The target is the RNA polymerase subunit sigma-24 from Alicyclobacillus, or possibly one domain of it. Sigma factors direct bacterial RNA polymerase to promoters.

Target sequence: MRDRSSQRETLKMLYETYSNDVYRYAFATLGDSSEAHDVVQEVFIRAYRAINNFRHDATAKTWIMTIARNYIFDVLRKQRKDRQFLSQSELPDIGDEATDVSVVLEVEEALQELKDDYRQVVSLRYIDNLSIKETASVLGWSEKKVQNAAHRAILQLREVLGSDFEEVKRINEIRT

Starting minibinder, 73 residues: DDRRRRDDDEDLNGLDWAELSEFMKEFLPEMRKNRDKAARKSLRSYRDSLRRFARFLYNPELPQEDDDFARAR

Modelled complex:
């Protein structure tokens, strides 16, 4: 008999720790909150069914995010036509700070101009805070490829955003 | 449309499926119960991450070889 109490406790801990990261990644990719919820559910169902294959020689974060990436790519392959980025009304507003909206919109627009490889590296490295090693594991890349793609993505983003010197000053002032 | 896989990953036996289903009945409602709240929370977290990333992009003082950013949380 399998130790099902330990597996369920592990899955619950993974959900509590990483479901927000999975949701965020799914929402950023699919642009639909209902689909992002469905992705979170499917990811954690898959994680539960595969928990015996979790070898602990990869981090739990890497393992979950790899399941998420694989399922999200399956969803994208089936949809192909419906790419809805955060240009929907769901991103804005909510009345946080007015400066929030401006910063988020500009950076998000620049991210959408990146080719897919660059956007994936930026999303994992900087939005979800995976290390270079973790990002390489999730994407199936070498660490050198991750570093090079991240470097080039940053250069491209800075070039696109560099004409907004006033926005740069504002962003630095918002957060010390 | 992948209804299910029926293999060792699923523990195949009805007993294991009943236990799995019972756990998921408790677990899935928890995930659905706060759907809109969870979505707003995740979007807020995403925007916070974008703000931190934007600060990194625009701050010439931050290092480029940036494991520091990933671990600065």

The site is broad and mostly helical. The binder's first helix lies against the target's Arg4, Arg8, Leu11 and Tyr48. Its second runs past the target's Tyr23 and Arg24 to a hydrophobic surface around Tyr126, Ile154 and Leu157.

All structures and binding effects here are computed, not measured. Each variant mutates the binder and is compared with the baseline, the best design so far.

## Y58V + A72F

Binder Tyr58, in the second helix, rests on target Leu161 and Val168, while Ala72, in the third, has no steady contact. Is predicted binding stronger or weaker with Y58V + A72F?

Neither; about equal. Val58 finds target Phe165 and Lys169, and Phe72 finds no partner. Binder Asp67 also loses its salt bridge to target Arg125, apparently at little cost.

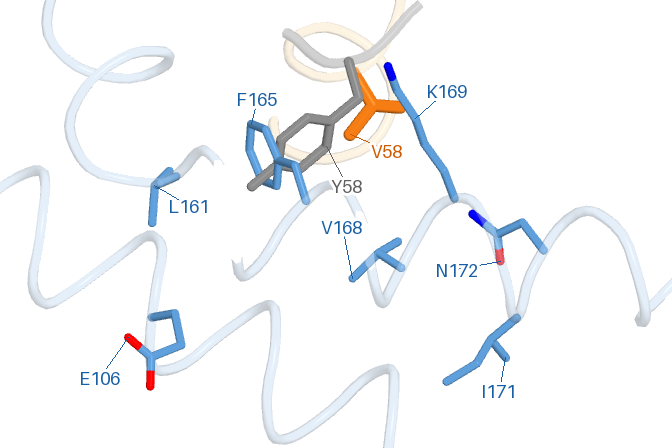
Y58V near target Leu161, Phe165 and Val168, with the old side chain gray, the new one orange and target residues blue. In every panel, a dashed line is a polar contact in that particular model; only those that persist from model to model count as bonds in the text.

## R5E + Y46M + Q64E

Binder Tyr46, in the second helix, packs against target Arg24, Ala28 and Ile127 and hydrogen-bonds to Glu108. Loop residues Arg5 and Gln64 have no lasting contacts. Would you keep this variant or drop it?

Either way; predicted binding doesn't shift, so the baseline stays. Met46 loses Glu108 but holds the other partners and adds target Phe27. Nonpolar packing may matter more here than the hydrogen bond.

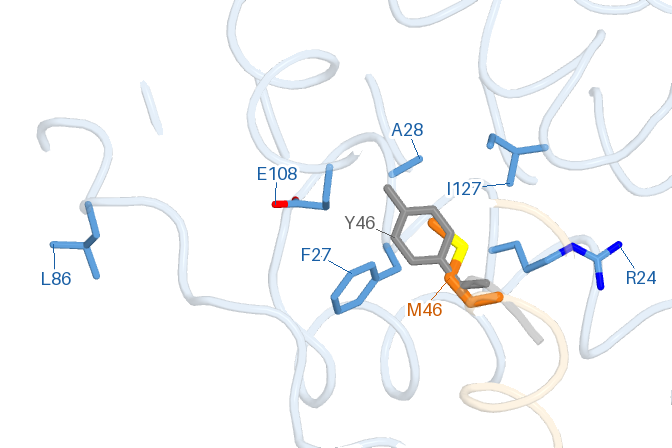
Y46M among target Arg24, Phe27, Ala28, Glu108 and Ile127.

## E19K + R32K + L57N

Binder Glu19 forms a salt bridge with target Arg4, and Arg32 grazes Gln41. Leu57 sits against target Ile154 and Leu157, with a backbone hydrogen bond to Arg158. What are these mutations likely to do to predicted binding?

Likely diminish it. The variant has no reliable modelled pose, so its contacts can't be read. Lysine facing an arginine and polar asparagine on a greasy surface are both plausible causes.

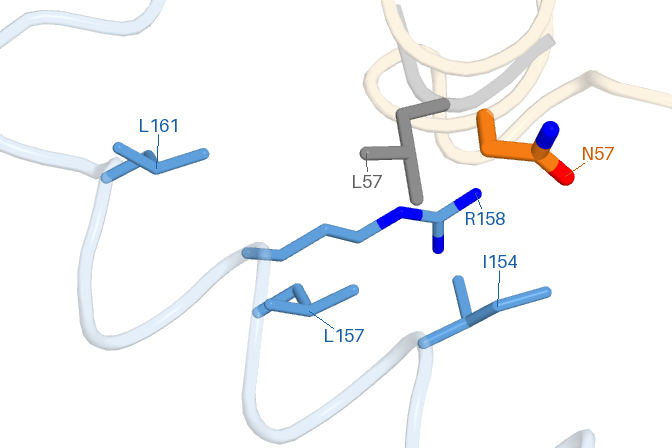
L57N with target Ile154, Leu157, Arg158 and Leu161.

## M31Q + F53L

Binder Met31, in a loop, touches target Tyr15 and Gln41. Phe53, in the second helix, nestles among target Val107, Val122, Tyr126, Ile154 and Leu157. Gain, loss or wash?

A predicted wash. Gln31 hydrogen-bonds to Tyr15, and Leu53 settles against target Val107, Leu111 and Tyr126. The smaller side chain is still hydrophobic, which may be enough.

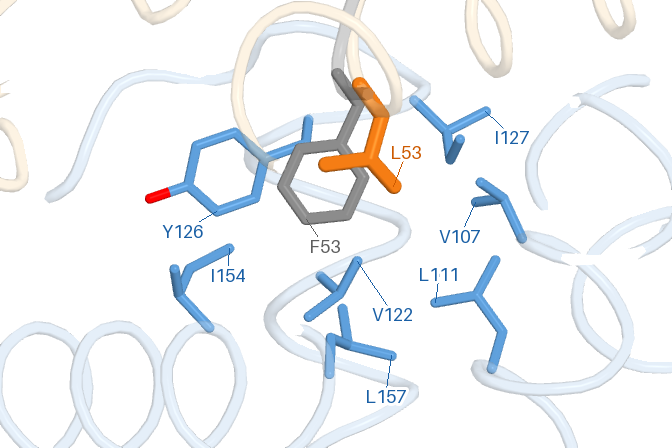
F53L among target Val107, Leu111, Tyr126 and Ile154.

## F23P + A38N + F53L

Binder Phe23, in the first helix, leans on target Arg8, Leu11 and Tyr48. Ala38 has no stable partner, and Phe53 occupies its hydrophobic pocket. Could this trio weaken the modelled interaction?

Unlikely; it is predicted to stay similar. Pro23 keeps only Tyr48, Asn38 hydrogen-bonds to target Tyr15, and Leu53 packs as before. Since even helix-breaking proline is tolerated here, the ring at 23 may have contributed little.

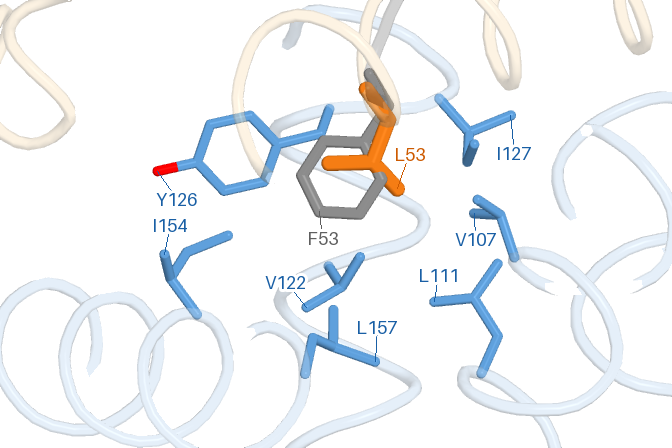
F53L beside target Val107, Leu111, Val122 and Tyr126.

## D9E + D66E

Binder Asp9 and Asp66 sit in loops, neither holding on to the target. Is predicted binding stronger or weaker with D9E + D66E?

Neither; the prediction is about equal. The glutamates keep the same charge and still make no steady contact, so there is little reason for a change.

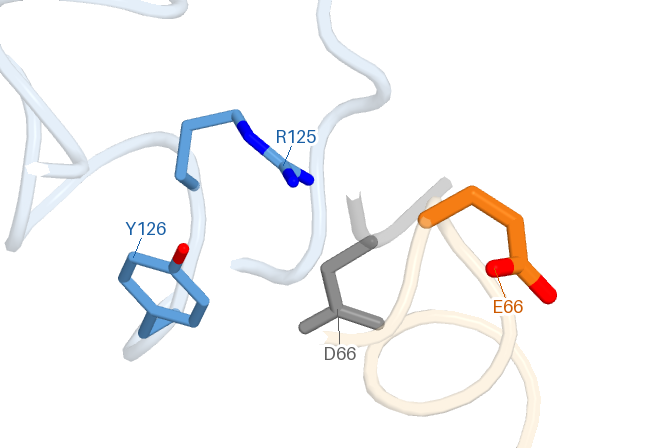
D66E near target Arg125 and Tyr126.

## Y46Q + D67N

Binder Tyr46 spans target Arg24, Ala28, Glu108 and Ile127. Asp67, in a loop, pairs with target Arg125 and touches Ile132. Keep this variant or drop it?

Drop it; predicted binding suffers. Gln46 reaches only target Arg24 and Phe27, and Asn67 lets go. The Arg125 salt bridge was lost harmlessly before, and methionine was tolerated at 46, so lost hydrophobic packing on Ala28 and Ile127 is the likelier cause.

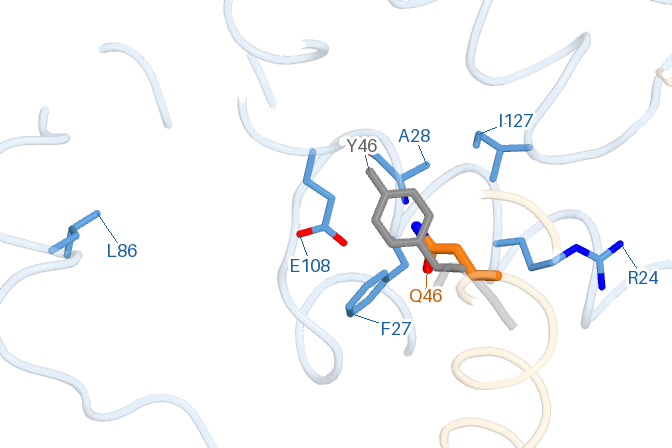
Y46Q with target Arg24, Phe27, Ala28 and Ile127.

## F23E + A39I

Binder Phe23 lies against target Arg8, Leu11 and Tyr48, and Ala39, in the second helix, against Tyr23. What is this pair likely to do to predicted binding?

Likely enhance it, by a large margin, making this the new baseline. Glu23 forms salt bridges with target Arg4 and Arg8 and hydrogen-bonds to Tyr48, while Ile39 meets His37. The pose shifts, bringing binder Leu12, Leu15 and Trp17 onto target Tyr48, Arg49 and Ile45, respectively. An acid suits that positively charged corner, though neither mutation can take sole credit.

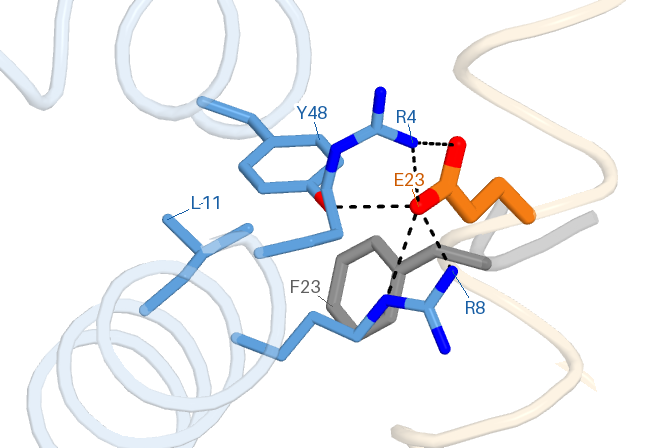
F23E with target Arg4, Arg8, Leu11 and Tyr48.

## S21P + Y58V

Binder Ser21, in the first helix, brushes target Ile45. Tyr58 now contacts target Val103, Leu161, Val168 and Ile171. Should we expect a gain, a loss or a wash?

A predicted loss. Pro21 touches target Tyr48, and Val58 lies against Phe165, Val168 and Lys169. The pose moves, and binder Leu12, Leu15 and Trp17 give up their new contacts. Y58V was tolerated earlier, so proline disturbing the helix is the stronger suspect.

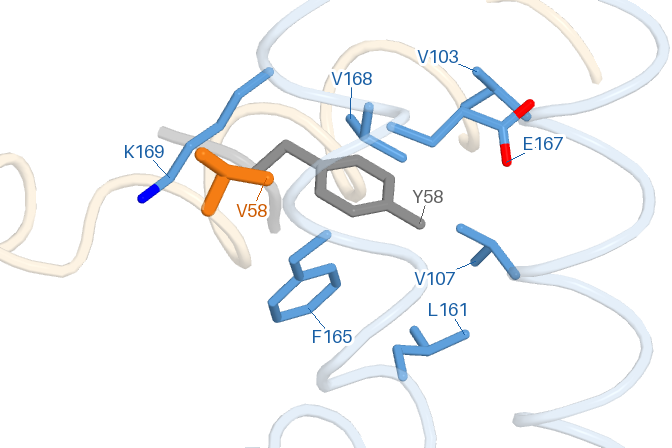
Y58V near target Leu161, Phe165, Val168 and Lys169.

## M31R + L43R

Binder Met31 rests on target Tyr15, and Leu43, in the second helix, on target Phe27 and Ser33. Could two arginines weaken the modelled interaction?

Yes, they are predicted to weaken it. Arg31 has no steady partner, while Arg43 reaches target Tyr23 and Ile94 and hydrogen-bonds to Ser33. Contacts from binder Leu12, Leu15 and Trp17 again disappear. Both mutations put charge where a nonpolar side chain met an aromatic ring, so either could be responsible.

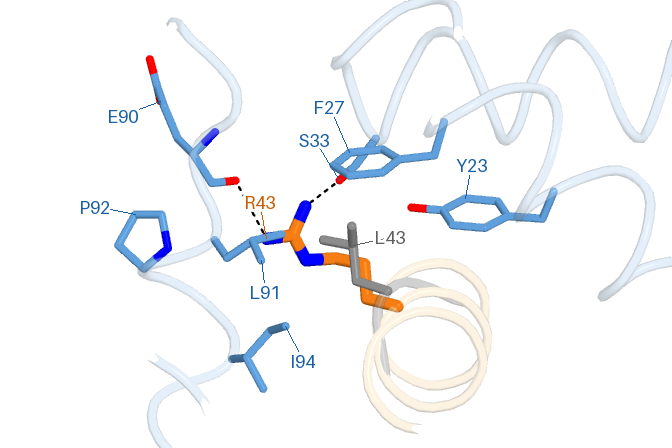
L43R with target Tyr23, Phe27, Ser33 and Ile94.

## F27R + L43R

Binder Phe27, in the first helix, now packs against target Arg8, Leu11 and Tyr48. Leu43 touches the target's own Phe27 and Ser33. Is this variant predicted to bind more strongly or more weakly?

More weakly. Arg27 loses the packing and sits near target Arg8, where like charges should repel. Arg43 gains a salt bridge to target Glu90 but leaves Phe27, and the new pairing seems too little to compensate.

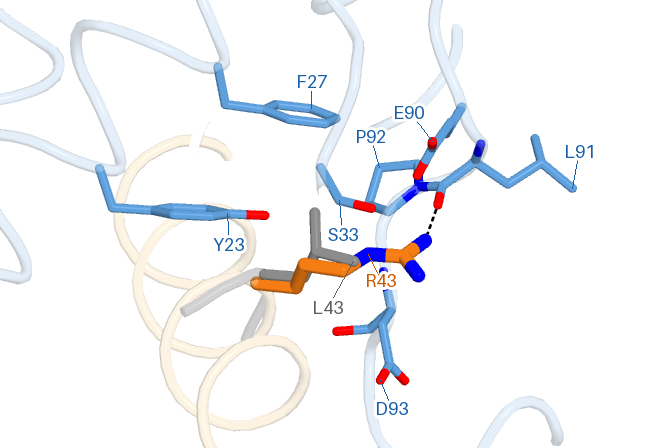
L43R near target Tyr23, Phe27, Ser33 and Glu90.

## A18T + L43R + Y58V

Binder Ala18, in the first helix, has no regular contact. Leu43 lies on target Phe27 and Ser33, and Tyr58 on the patch around Leu161 and Val168. Would you keep this one?

Drop it; binding is predicted to fall. Thr18 stays unengaged, Arg43 moves to target Tyr23 and Asp93, and Val58 shifts toward Phe165 and Lys169. Arg43 again abandons target Phe27, a recurring suspect, although Val58 may contribute.

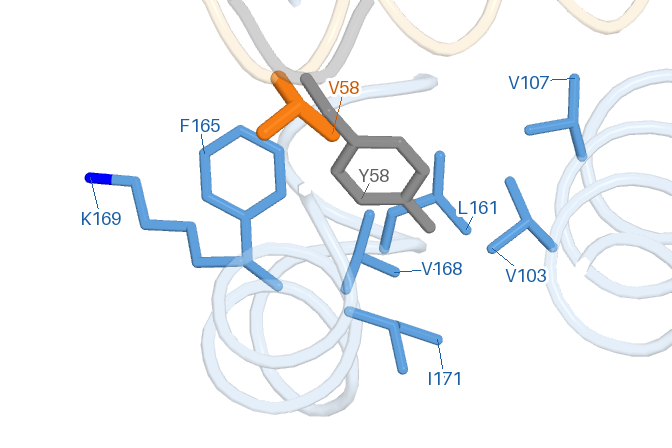
Y58V with target Val103, Leu161, Phe165 and Val168.

## F27R + F69L

Binder Phe27 covers target Arg8, Leu11 and Tyr48, while Phe69, in the third helix, touches Tyr126. What is the likely effect of replacing both rings?

Binding is predicted to weaken. Arg27 crowds target Arg8, Leu69 moves to Ile132 and Gln147, and the pose shifts. Leu43 is unchanged this time, which strengthens the case against arginine at 27, though F69L may add to the loss.

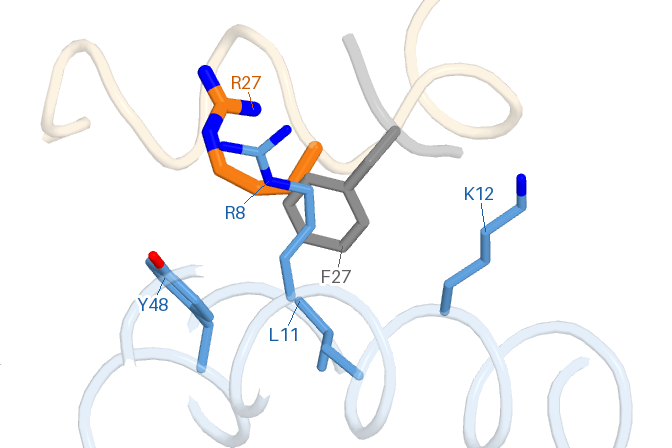
F27R with target Arg8, Leu11, Lys12 and Tyr48.

## L15I + M24V + S42F

Binder Leu15, in a loop, makes a backbone hydrogen bond to target Arg49. Met24, in the first helix, packs against target Leu11, Phe44, Ile45 and Tyr48, and Ser42, in the second, against Tyr23. Gain, loss or wash?

A predicted gain, and the new baseline. Phe42 spreads across target Ser19, Asn20, Tyr23, His37 and Val40. Val24 keeps its partners except Phe44, and Ile15 only skims Arg4, while binder Leu12 and Trp17 pick up target Arg49. A ring filling space that serine left empty is an attractive explanation, but the three mutations aren't tested separately.

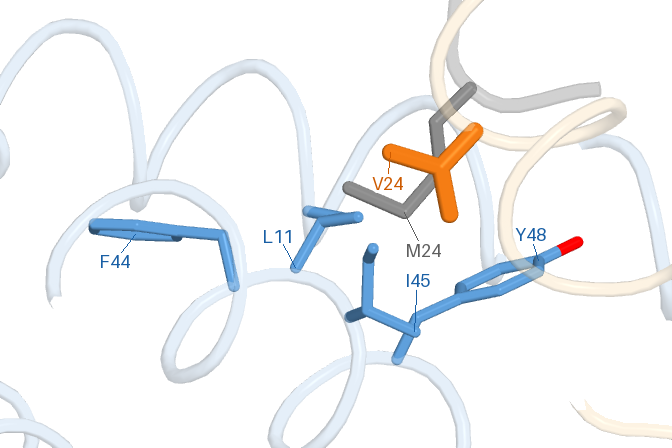
M24V among target Leu11, Phe44, Ile45 and Tyr48.

## M31R + R32Q

Binder Met31 now nestles among target Tyr15, Gln41, Phe44 and Ile45, while its neighbor Arg32 has no steady contact. Could this pair weaken the modelled interaction?

Yes, it is predicted to. Neither new side chain holds the target, and binder Leu28 slips off target Leu11. Losing methionine's fit in a largely nonpolar patch is the probable cause.

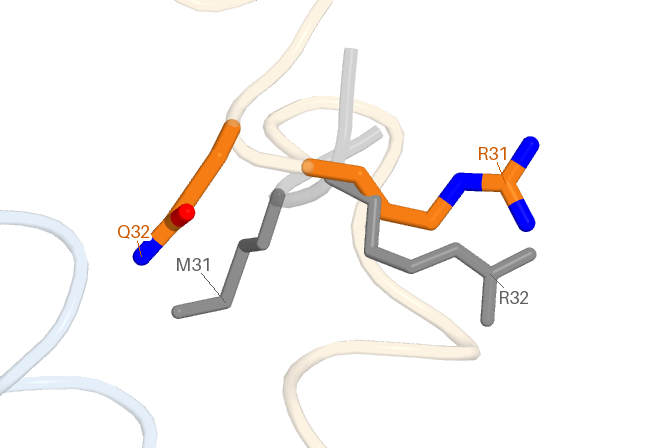
M31R + R32Q, with the old binder laid onto the new pose and no target residue close enough to draw.

## F27R + L43R + A72F

Binder Phe27 still sits on target Arg8, Leu11 and Tyr48. Leu43 now touches target Tyr23, Phe27, Ser33 and Pro92, and Ala72 remains free. Which word fits the predicted binding, stronger or weaker?

Weaker. Arg27 again lies against target Arg8, Arg43 retains only Tyr23, and Phe72 makes no steady contact. The pose shifts and binder Leu12 loses its hold. Charge repulsion and lost packing probably both play a part.

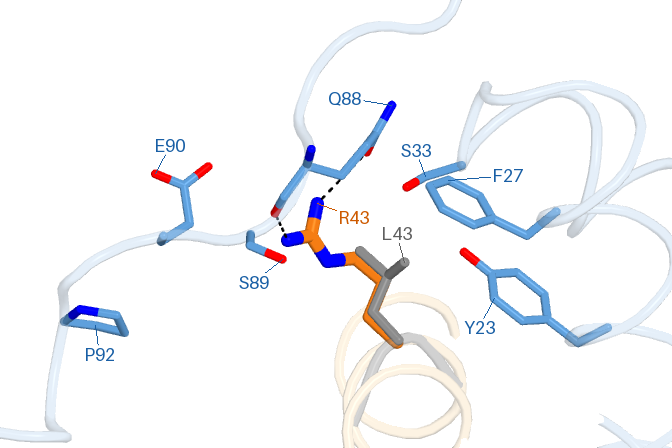
L43R near target Tyr23, Phe27, Ser33 and Pro92.

## S21P + M31R + N59Y

Binder Ser21 lightly touches target Ile45, Met31 fills the patch by Tyr15 and Phe44, and loop residue Asn59 grazes Arg158. Keep or drop?

Drop it; predicted binding suffers badly. Pro21 meets target Arg8 and Tyr48, Tyr59 meets Lys169, and Arg31 has no partner. As the pose shifts, binder Leu12 leaves target Arg4, Tyr48 and Arg49. A disturbed helix and a vacated patch may compound each other.

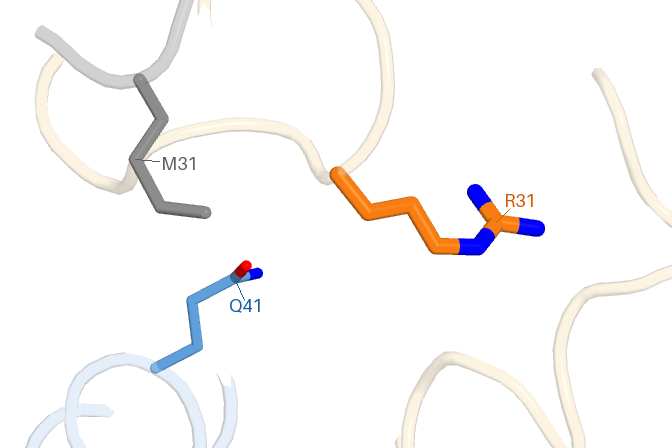
M31R near target Gln41, with the old binder laid onto the new pose.

## S21P + L43R

Binder Ser21 sits at the edge of target Ile45, and Leu43 among target Tyr23, Phe27, Ser33 and Pro92. What is this combination likely to do to predicted binding?

Likely diminish it sharply. Pro21 touches target Tyr48, Arg43 contacts Tyr23 and Asp93, and the shifted pose again dislodges binder Leu12. Each mutation alters a different helix, so both gripping surfaces may suffer at once.

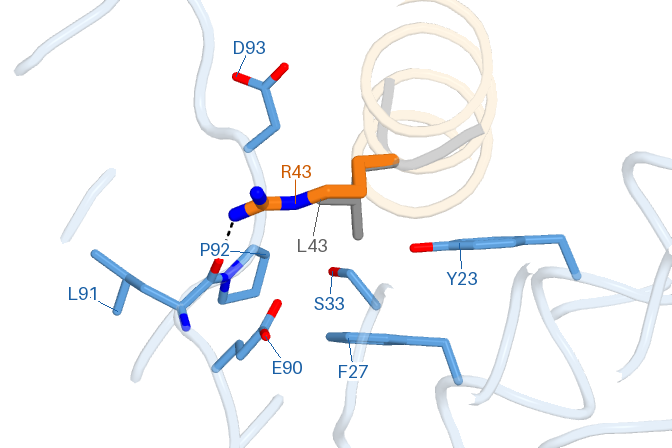
L43R with target Tyr23, Phe27, Pro92 and Asp93.

## What this target wants

The best design carries F23E + A39I and L15I + M24V + S42F. It is predicted to bind far better than the start, with a confidently modelled interface.

Final sequence: DDRRRRDDDEDLNGIDWAELSEEVKEFLPEMRKNRDKAIRKFLRSYRDSLRRFARFLYNPELPQEDDDFARAR

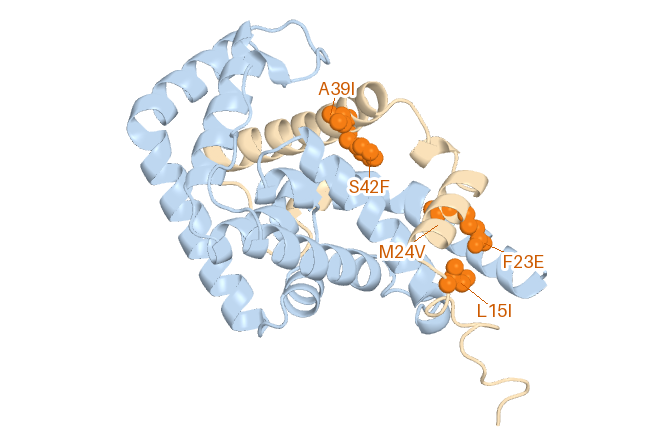
The final complex, with the target pale blue, the binder pale orange and side chains that differ from the start as orange spheres.

Around the binder's first helix, the predictions favor an acid at 23, facing target Arg4 and Arg8, and nonpolar residues at 24, 27 and 31 over target Leu11, Phe44, Ile45 and Tyr48. Binder Leu12 and Trp17 extend that grip to target Arg49, and Leu12 loses contact in many variants predicted to be weaker.

Along the second helix, they favor isoleucine at 39 and phenylalanine at 42 near target His37, leucine at 43, and tyrosine or methionine at 46. Hydrophobic residues at 53 and 57 cover the surface around target Val107, Tyr126 and Ile154, with leucine an acceptable substitute at 53 in the starting design.

The predictions disfavor proline at 21, arginine at 27, 31 or 43, and probably glutamine at 46, lysine at 19 or asparagine at 57. All were tested alongside other mutations, so the repeated patterns deserve the most weight. Changes away from the interface, such as those at 5, 9 and 64, bring no predicted benefit.